Researcher: The target is a KfrA N-terminal DNA-binding domain-containing protein from Aquitalea, possibly just one domain of it, and the binder is a 92-residue minibinder.

Target sequence: MDNRMQVPTEVRDRIFSIANLLYEQSGRSEMPALDKVRELAGIDMVTASQVLKEWRKVLPASAAQLSGNTPEELSKIYNEMLSSVWECAKKIANQNLYAAQKSWEQERDELERLRLELSIAYDRQTQELIATQKQLSHQLSINTANENKLNQMLPKLHEFGTKAVSAQEKVTVLEETVQQLEHRLRTEPQESSFTPPQAADLANGAEAEQSDAGDRVSKFVKMS

Starting binder: SRQVRALLRSSRRFLDVLQEAIDSDDDDDDADELEEELDDAYDEFLDVVDDIIEDAFGGGNDDAQAALNSLIALFHRGRTVALALLERRRRR

Predicted structure:
């Protein structure tokens, strides 16, 4: 497994120097933070993480001569390690609980936002329904009024049609009468008083109800 | 949680090797075996803690990183003393 050689030696040595410096500055009580090593070395996260893992594994060789080596000293460190592991486990468990609580709060807030949006949408649709029902009622009223107008107009149209037919029949009869009288005058040279049709065919009374000879023929021939 | 269980398990393995080193006496010829077990347990512990640090610091929590970095430094000191003790026994 020789993939460690993909990092240039000068980069590795620079990271080791920074890691050693940070470790000594802490009094050997805390390992160098990855993001501080990355920042100070001016390198990417992947390279810094890879080299720092290697540094941690090599570190004991450089420090092995500084410590005591009795079973009593090791037992003292063992008890410190046991206590510290428990404290770290508690911190991680509490952080996980806090993160879950934040996730539940975010979900609750999103559900409340959706509830509010639904309430607004429902109110908007209700107002639209009311407005549409009012418009429908108004259009039904107009339609009824128009039907009533049509029902009133149809009898009047029929009445005018009947009057027109009746007037035409009168014109036809009078034309036949005139033709008969004209025929008699040609075969019987007796002169009788000729009285053209009265103004009843032309219009109301204003059109010369003059009874003298010479009733104008134009009175009964009214242009339409 | 999975991370807490992994931390406790890897730490217990390392501490068990330390306890075995404490309990052995100067006449014990197992120093090379204990040293190999210690190195294996330490490597496992570092891998577990590195995974926790990578996950935890996606969210920017400096308190958890500081606590874990302090824990690694303490385990390194324990490893250093244990290696020195095993080396002393090997020379006798």
């Amino acid at each position: 497994m020789d993939n460690r050689m993909q990092v240039p030696t000068e980069v590795r040595d620079r990271i080791f120097s920074i890691a050693n410096l940070l470790y000594e500055q802490s009094g050997r009580s805390e390992m160098p933070a990855l993001d501080k090593v990355r920042e100070l070395a001016g390198i990417d996260m992947v390279t810094a993480s890879q080299v720092l893992k290697e540094w941690r594994k090599v570190l004991p060789a450089s420090a092995a001569q500084l410590s005591g080596n009795t079973p009593e000293e090791l037992s003292k460190i063992y008890n410190e390690m046991l206590s510290s592991v428990w404290e770290c486990a508690k911190k991680i468990a509490n952080q996980n609980l806090y993160a879950a609580q934040k996730s539940w709060e975010q979900e609750r807030d999103e559900l409340e936002r959706l509830r509010l949006e639904l309430s607004i949408a429902y109110d908007r649709q209700t107002q639209e329904l009311i407005a549409t029902q009012k418009q429908l009622s108004h259009q039904l009223s107009i339609n009824t009024a128009n039907e009533n107008k049509l029902n009133q107009m149809l009898p009047k149209l029929h009445e005018f049609g009947t009057k027109a037919v009746s007037a035409q029949e009168k014109v036809t009869v009078l034309e036949e009468t005139v033709q008969q009288l004209e025929h008699r005058l040609r075969t019987e040279p007796q002169e009788s008083s000729f009285t053209p049709p009265q103004a009843a065919d032309l219009a109301n009374g204003a059109e010369a109800e003059q009874s003298d000879a010479g009733d104008r023929v134009s009175k009964f021939v009214k242009m339409s | 949680s999975r991370q807490v269980r992994a931390l406790l398990r890897s730490s217990r393995r390392f501490l068990d090797v330390l306890q075995e080193a404490i309990d052995s006496d100067d006449d014990d010829d197992d120093a090379d075996e204990l040293e190999e077990e210690l190195d294996d347990a330490y490597d496992e512990f570092l891998d577990v803690v590195d995974d926790i640090i990578e996950d935890a610091f996606g969210g920017g929590n400096d308190d958890a990183q500081a606590a874990l970095n302090s824990l690694i430094a303490l385990f390194h000191r324990g490893r250093t003393v244990a290696l020195a003790l095993l080396e002393r026994r090997r020379r006798r």

What is the site like?

Modeller: It is mostly helical. The binder's first and third helices cover a hydrophobic stretch of the target that includes Leu74, Met81, Val85 and Ile92. The third also meets the target loop around Met31, while the second faces the target's basic Lys53, Arg56 and Lys57. All structures and effects on binding here are computed predictions, not laboratory measurements.

Researcher: How does Gly78Ala stack up against the starting binder, our working design?

Modeller: Roughly level in predicted binding. In the third helix, Gly78 only grazes target Leu74, Ile77 and Met81. Alanine's methyl group settles against Met81 and binder Val81 reaches target Asn69, but binder Leu15 loses target Leu82. Glycine stays.

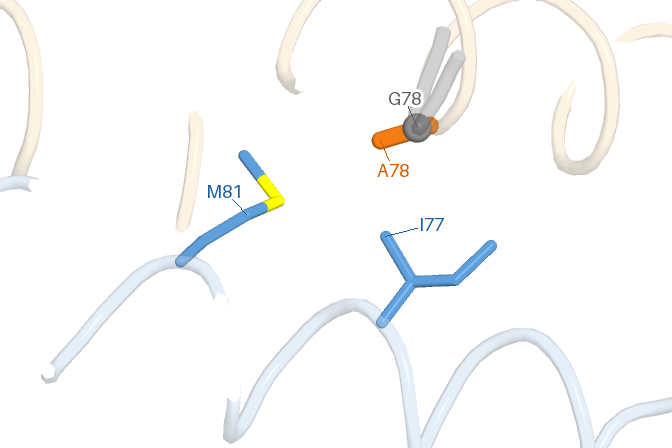
Gly78Ala near target Ile77 and Met81, with the old residue gray, the new one orange and target residues blue. Only one of the repeated predictions is pictured each time, with dashes for its possible hydrogen bonds; the text follows the consensus of the predictions, so the two can differ.

Researcher: Is binding preserved, improved or reduced following Arg88Phe?

Modeller: Preserved, the model predicts. Late in the third helix, Arg88 lies against target Asn69 and hydrogen-bonds to it. Phenylalanine finds no lasting partner, and binder Leu7 loses target Cys88. The hydrogen bond seems dispensable, though arginine is kept.

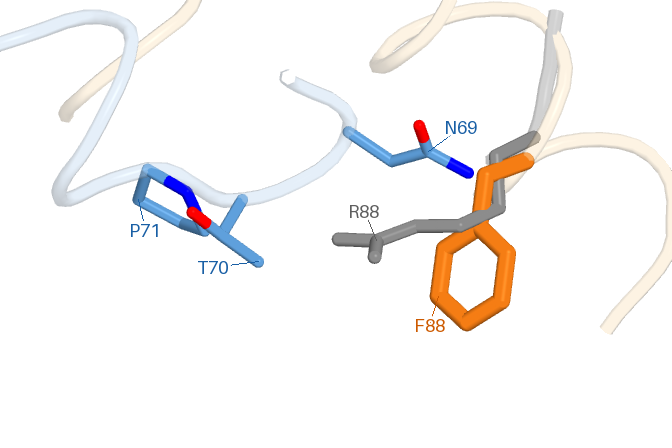
Arg88Phe with target Asn69, Thr70 and Pro71.

Researcher: Is Val4Leu an upgrade or a downgrade?

Modeller: Neither; a predicted sideways move. Val4, in the first helix, rests on target Ile92 and Ala93. The longer leucine also reaches target Ala89, but binder Leu8 loses that residue and binder Leu7 loses target Cys88. Packing appears merely redistributed, and valine stays.

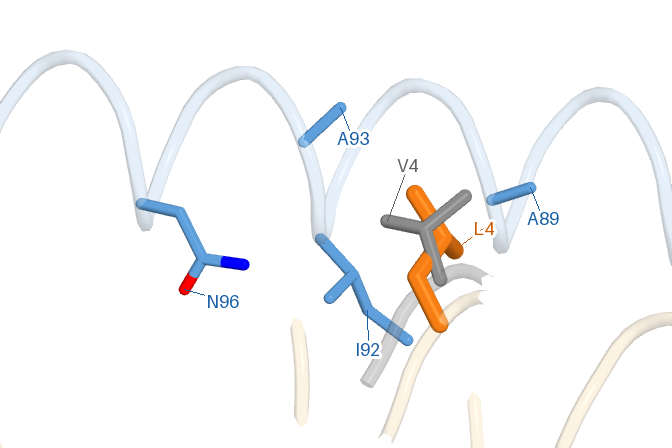
Val4Leu with target Ala89, Ile92, Ala93 and Asn96.

Researcher: Does the design bind better with Asn69Tyr?

Modeller: No, about the same as modelled. The binder's Asn69, in the third helix, touches target Glu30 and Met31, with a backbone-to-backbone hydrogen bond to the latter. Tyrosine keeps all this, adds target Ala33 and hydrogen-bonds to the backbone of target Leu34. The contacts don't explain the lack of gain, and the variant is set aside.

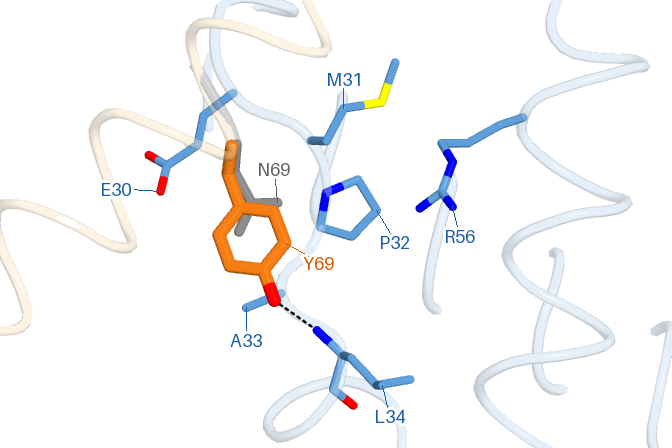
Asn69Tyr with target Glu30, Met31, Ala33 and Leu34.

Researcher: How does Val81Ile compare with the working design?

Modeller: Roughly level in the prediction. Val81, in the third helix, sits against target Leu74 and Ile77. Isoleucine extends to target Leu66 too, while binder Leu74 and Arg77 pick up target Ile77. Valine may already cover enough of this hydrophobic patch, and it remains.

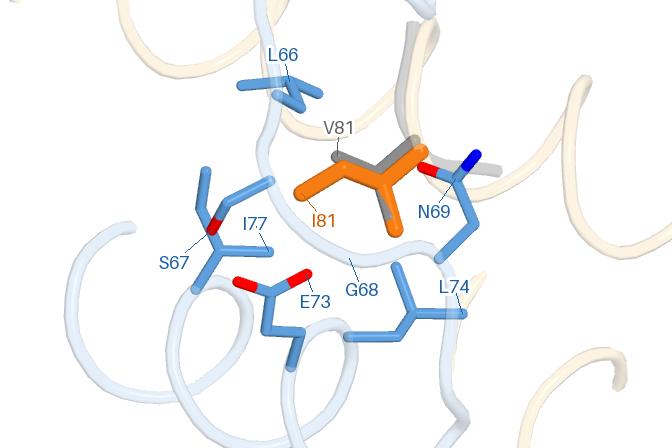
Val81Ile with target Leu66, Leu74 and Ile77.

Researcher: Does Ala73Phe preserve, improve or reduce binding?

Modeller: It improves predicted binding. Ala73, in the third helix, touches Ser29 and Glu30 of the target loop, whereas phenylalanine lies across its Arg28, Ser29 and Met31. Binder Ile53 also gains target Leu34, although binder Asn69 loses target Glu30 and its backbone hydrogen bond to Met31. Laying a broad nonpolar ring beside the methionine plausibly outweighs those losses. This becomes the working design.

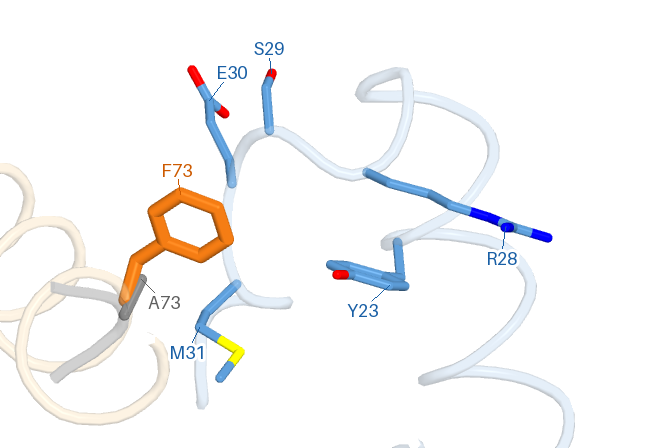
Ala73Phe with target Arg28, Ser29, Glu30 and Met31.

Researcher: Is adding Phe57Trp an upgrade or a downgrade?

Modeller: Neither, by prediction. Phe57, in the loop after the second helix, leans on target Met45. The larger tryptophan also meets target Arg38. Aromatic rings often pair well with arginine, but no benefit shows here, so phenylalanine stays.

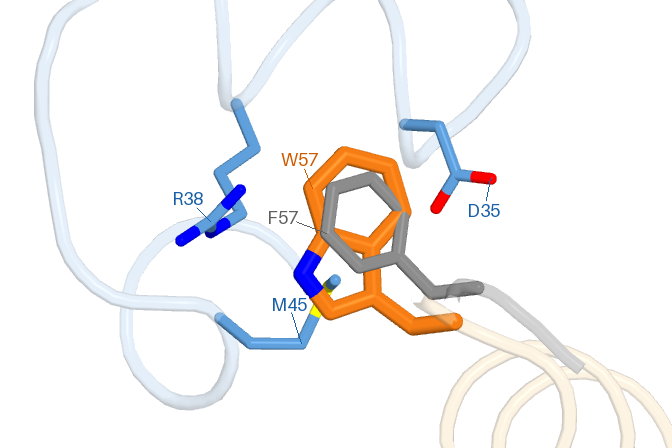
Phe57Trp with target Asp35, Arg38 and Met45.

Researcher: Does the binder do better with Phe73Asn?

Modeller: No, its predicted binding is worse. Asparagine gives up target Arg28 and Ser29, touching Glu30 and Met31 and hydrogen-bonding to the Met31 backbone. Binder Asn69 also loses target Met31, and binder Ile72 loses target Arg56. A small polar group apparently cannot replace the ring's nonpolar bulk, even with a hydrogen bond. Phe73 is retained.

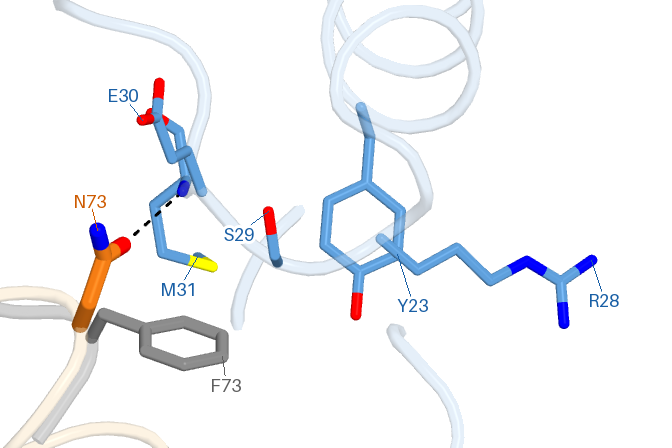
Phe73Asn with target Arg28, Ser29, Glu30 and Met31.

Researcher: Where does Asp63Leu stand against the working design?

Modeller: About level, as computed. Early in the third helix, Asp63 only brushes target Lys91, and leucine only brushes target Gln95. The position is probably too peripheral for a hydrophobic side chain to bury much surface. Aspartate stays.

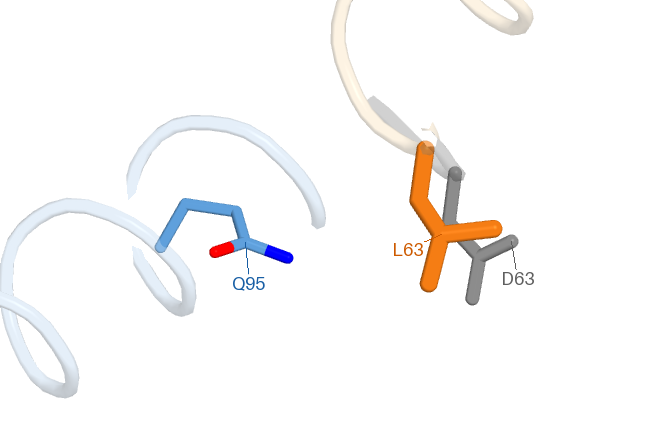
Asp63Leu with target Gln95.

Researcher: Is binding preserved, improved or reduced with Phe73Met?

Modeller: Preserved in the model. Methionine keeps target Ser29 and Met31 and trades Arg28 for Tyr23 and Glu30. Elsewhere, binder Asn69 loses target Met31, binder Thr80 loses target Leu66, and binder Arg77 loses its salt bridge to target Glu80. A long nonpolar side chain seems able to stand in for the ring, though the working design keeps phenylalanine.

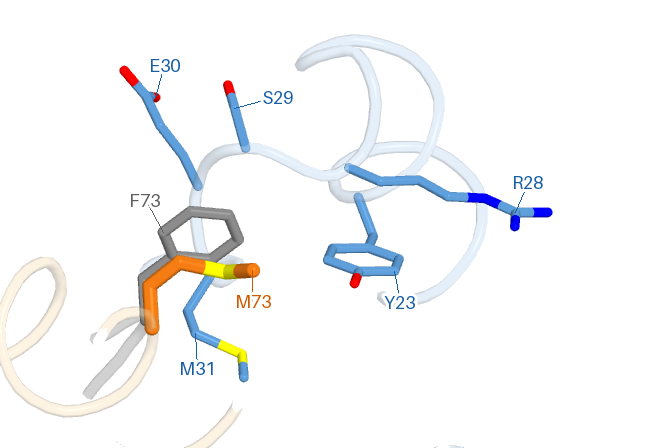
Phe73Met with target Tyr23 and the loop from Arg28 to Met31.

Researcher: Would Gln3Trp be an upgrade or a downgrade?

Modeller: A sideways move in predicted binding. Gln3, early in the first helix, scarcely reaches target Ile92 and Asn96. Tryptophan makes no consistent contact, and binder Asn69 loses target Met31. Bulk presumably offers little without a surface to rest on, and glutamine remains.

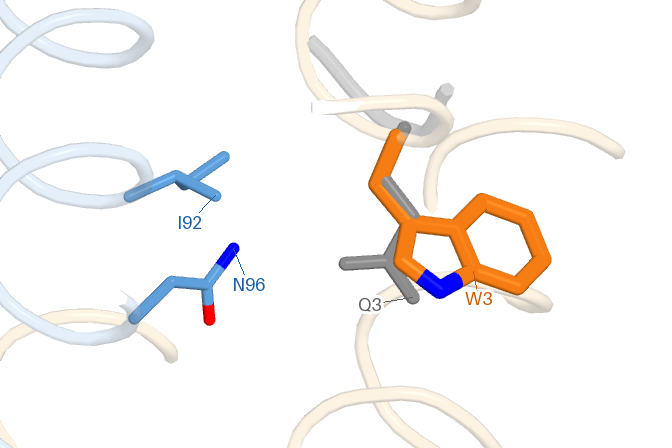
Gln3Trp with target Ile92 and Asn96.

Researcher: Does Phe73Trp make it bind better?

Modeller: No, binding is expected to be about the same. Tryptophan covers target Ser29, Glu30 and Met31 and hydrogen-bonds to the backbone of target Arg28. Binder Arg77 gains target Ile77, while binder Arg88 no longer rests on target Asn69. This fits the idea that covering the loop matters more than hydrogen bonding to it. Phenylalanine stays.

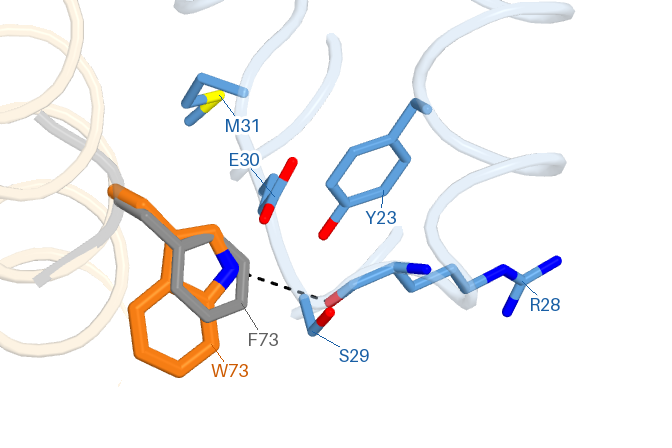
Phe73Trp with target Arg28, Ser29, Glu30 and Met31.

Researcher: How does Glu54Ile stack up against the working design?

Modeller: Ahead of it in predicted binding. Glu54, in the second helix, forms a salt bridge with target Lys53 in the starting binder, but in the working design it lies against target Met45. Isoleucine keeps that contact, and a branched hydrocarbon probably suits methionine better than a charged side chain does. Binder His76 also gains a hydrogen bond to target Gln65, which may contribute. The working design is now Ala73Phe+Glu54Ile.

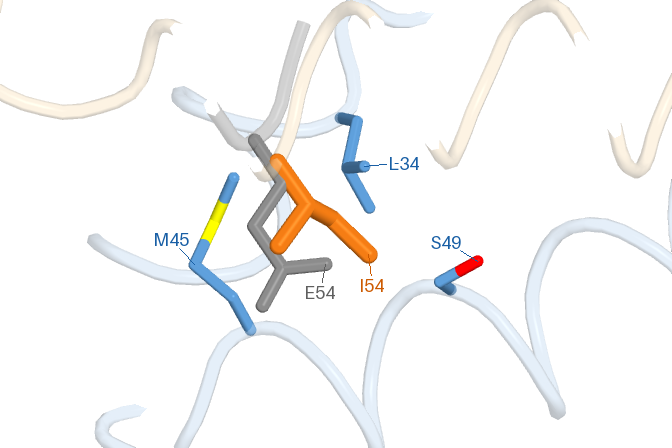
Glu54Ile with target Leu34, Met45 and Ser49.

Researcher: Following Asp51Ala, is binding preserved, improved or reduced?

Modeller: Preserved, according to the prediction. Neither residue at this second-helix position holds a contact with the target, which may be why removing the charge matters little. Binder Leu68 loses target Cys88, and binder Phe73 loses target Glu30, which it touches in the current working design. Aspartate is kept.

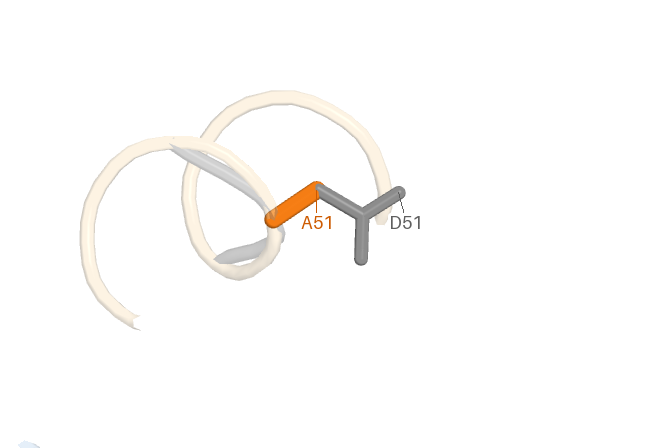
Asp51Ala, with no target residue near enough to draw.

Researcher: Is His76Tyr a step up or down?

Modeller: Neither, as modelled. Both rings sit against target Met31 and Leu59 from the third helix. Tyrosine swaps the hydrogen bond to target Gln65 for one to the backbone of target Pro60, while binder Phe73 loses target Arg28 and Glu30, and binder Leu68 loses target Cys88. The shared packing may be what counts. Histidine stays.

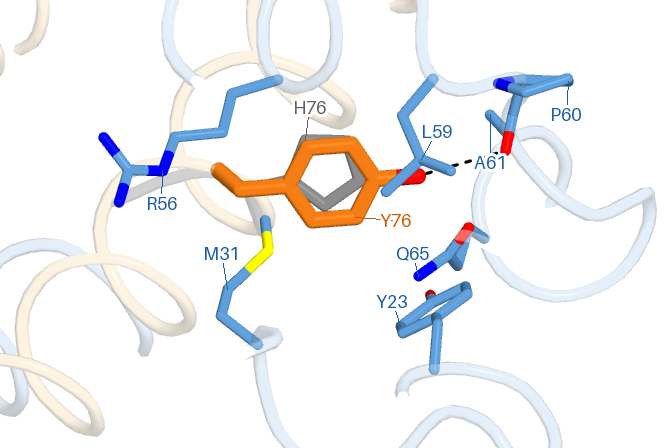
His76Tyr with target Met31, Leu59, Pro60 and Gln65.

Researcher: With Ile54 in place, does the binder bind better with Phe57Trp?

Modeller: No, predicted binding is again about the same. Phe57 now touches target Asp35, Arg38 and Met45, whereas tryptophan retains only Arg38. The contacts don't explain why that costs nothing evident. The substitution is not adopted.

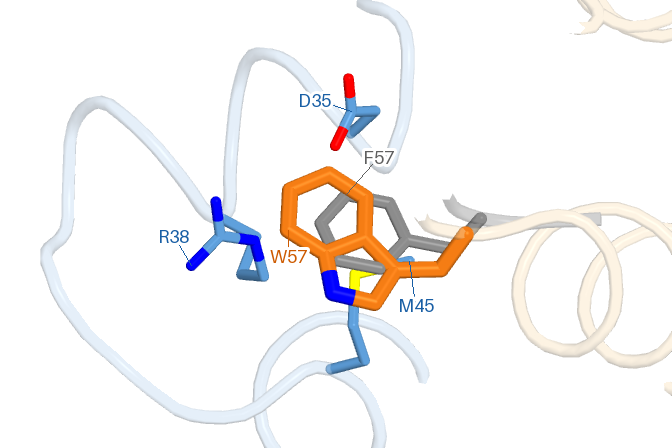
Phe57Trp with target Asp35, Arg38 and Met45.

Researcher: How does Ala21Ile fare against the working design?

Modeller: Roughly level in the model. Ala21, in the first helix, just skims target Leu74, and isoleucine makes fuller contact. Binder Leu18, Ile22, Val81 and Ala82 already surround that leucine, so perhaps little is left to bury. Alanine remains.

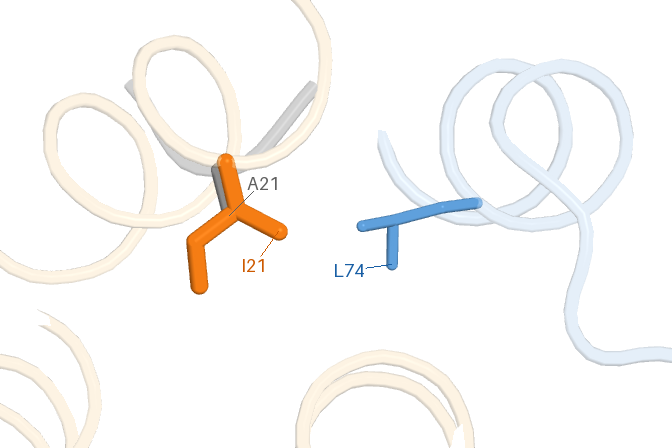
Ala21Ile with target Leu74.

Researcher: Does Phe73Tyr leave binding preserved, improved or reduced?

Modeller: Preserved, by prediction. Tyrosine covers the same target residues, Arg28 through Met31, and adds a hydrogen bond to the Arg28 backbone. As with tryptophan, that bond appears to add little, so phenylalanine stays.

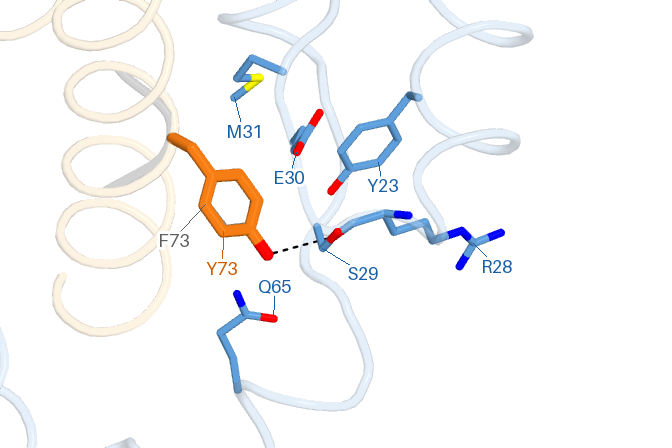
Phe73Tyr with target Tyr23, Gln65 and the loop from Arg28 to Met31.

Researcher: Which design is best overall?

Modeller: Ala73Phe+Glu54Ile. It is predicted to bind far better than the starting binder, and its interface is modelled with confidence.

Final binder: SRQVRALLRSSRRFLDVLQEAIDSDDDDDDADELEEELDDAYDEFLDVVDDIIIDAFGGGNDDAQAALNSLIFLFHRGRTVALALLERRRRR

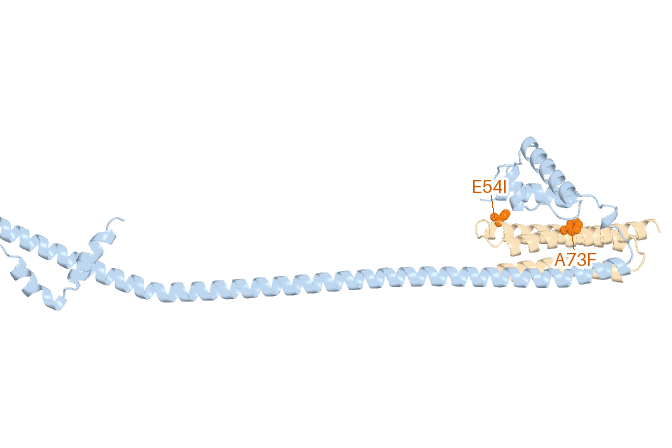
The final complex, with the target pale blue, the binder pale orange and the Ala73Phe and Glu54Ile side chains as orange spheres.

Researcher: What does this target want from a binder?

Modeller: The predictions favor nonpolar side chains beside the target's Met31 and Met45. Binder position 73 does best with a large, mostly nonpolar residue over the Met31 loop, with phenylalanine, methionine, tryptophan and tyrosine about equal. At binder position 54, facing Met45, isoleucine is favored over glutamate.

The favored design also keeps a hydrophobic face, including binder Val4, Phe14, Leu15, Leu18, Ile22, Leu68, Leu71 and Phe75, along the target helix from Leu74 to Ala93. Binder Asp43, Asp47 and Asp50 complement the target's Lys53, Arg56 and Lys57, and binder Arg77 pairs with target Glu80. No variant alters these positions, so their importance is inferred from contacts alone.

The predictions argue against alanine or asparagine at binder position 73. They give no reason to add hydrophobic bulk at the binder's peripheral positions 3 and 63, to enlarge its residues 4, 21, 57, 78 or 81, or to count on an extra hydrogen bond to improve predicted binding.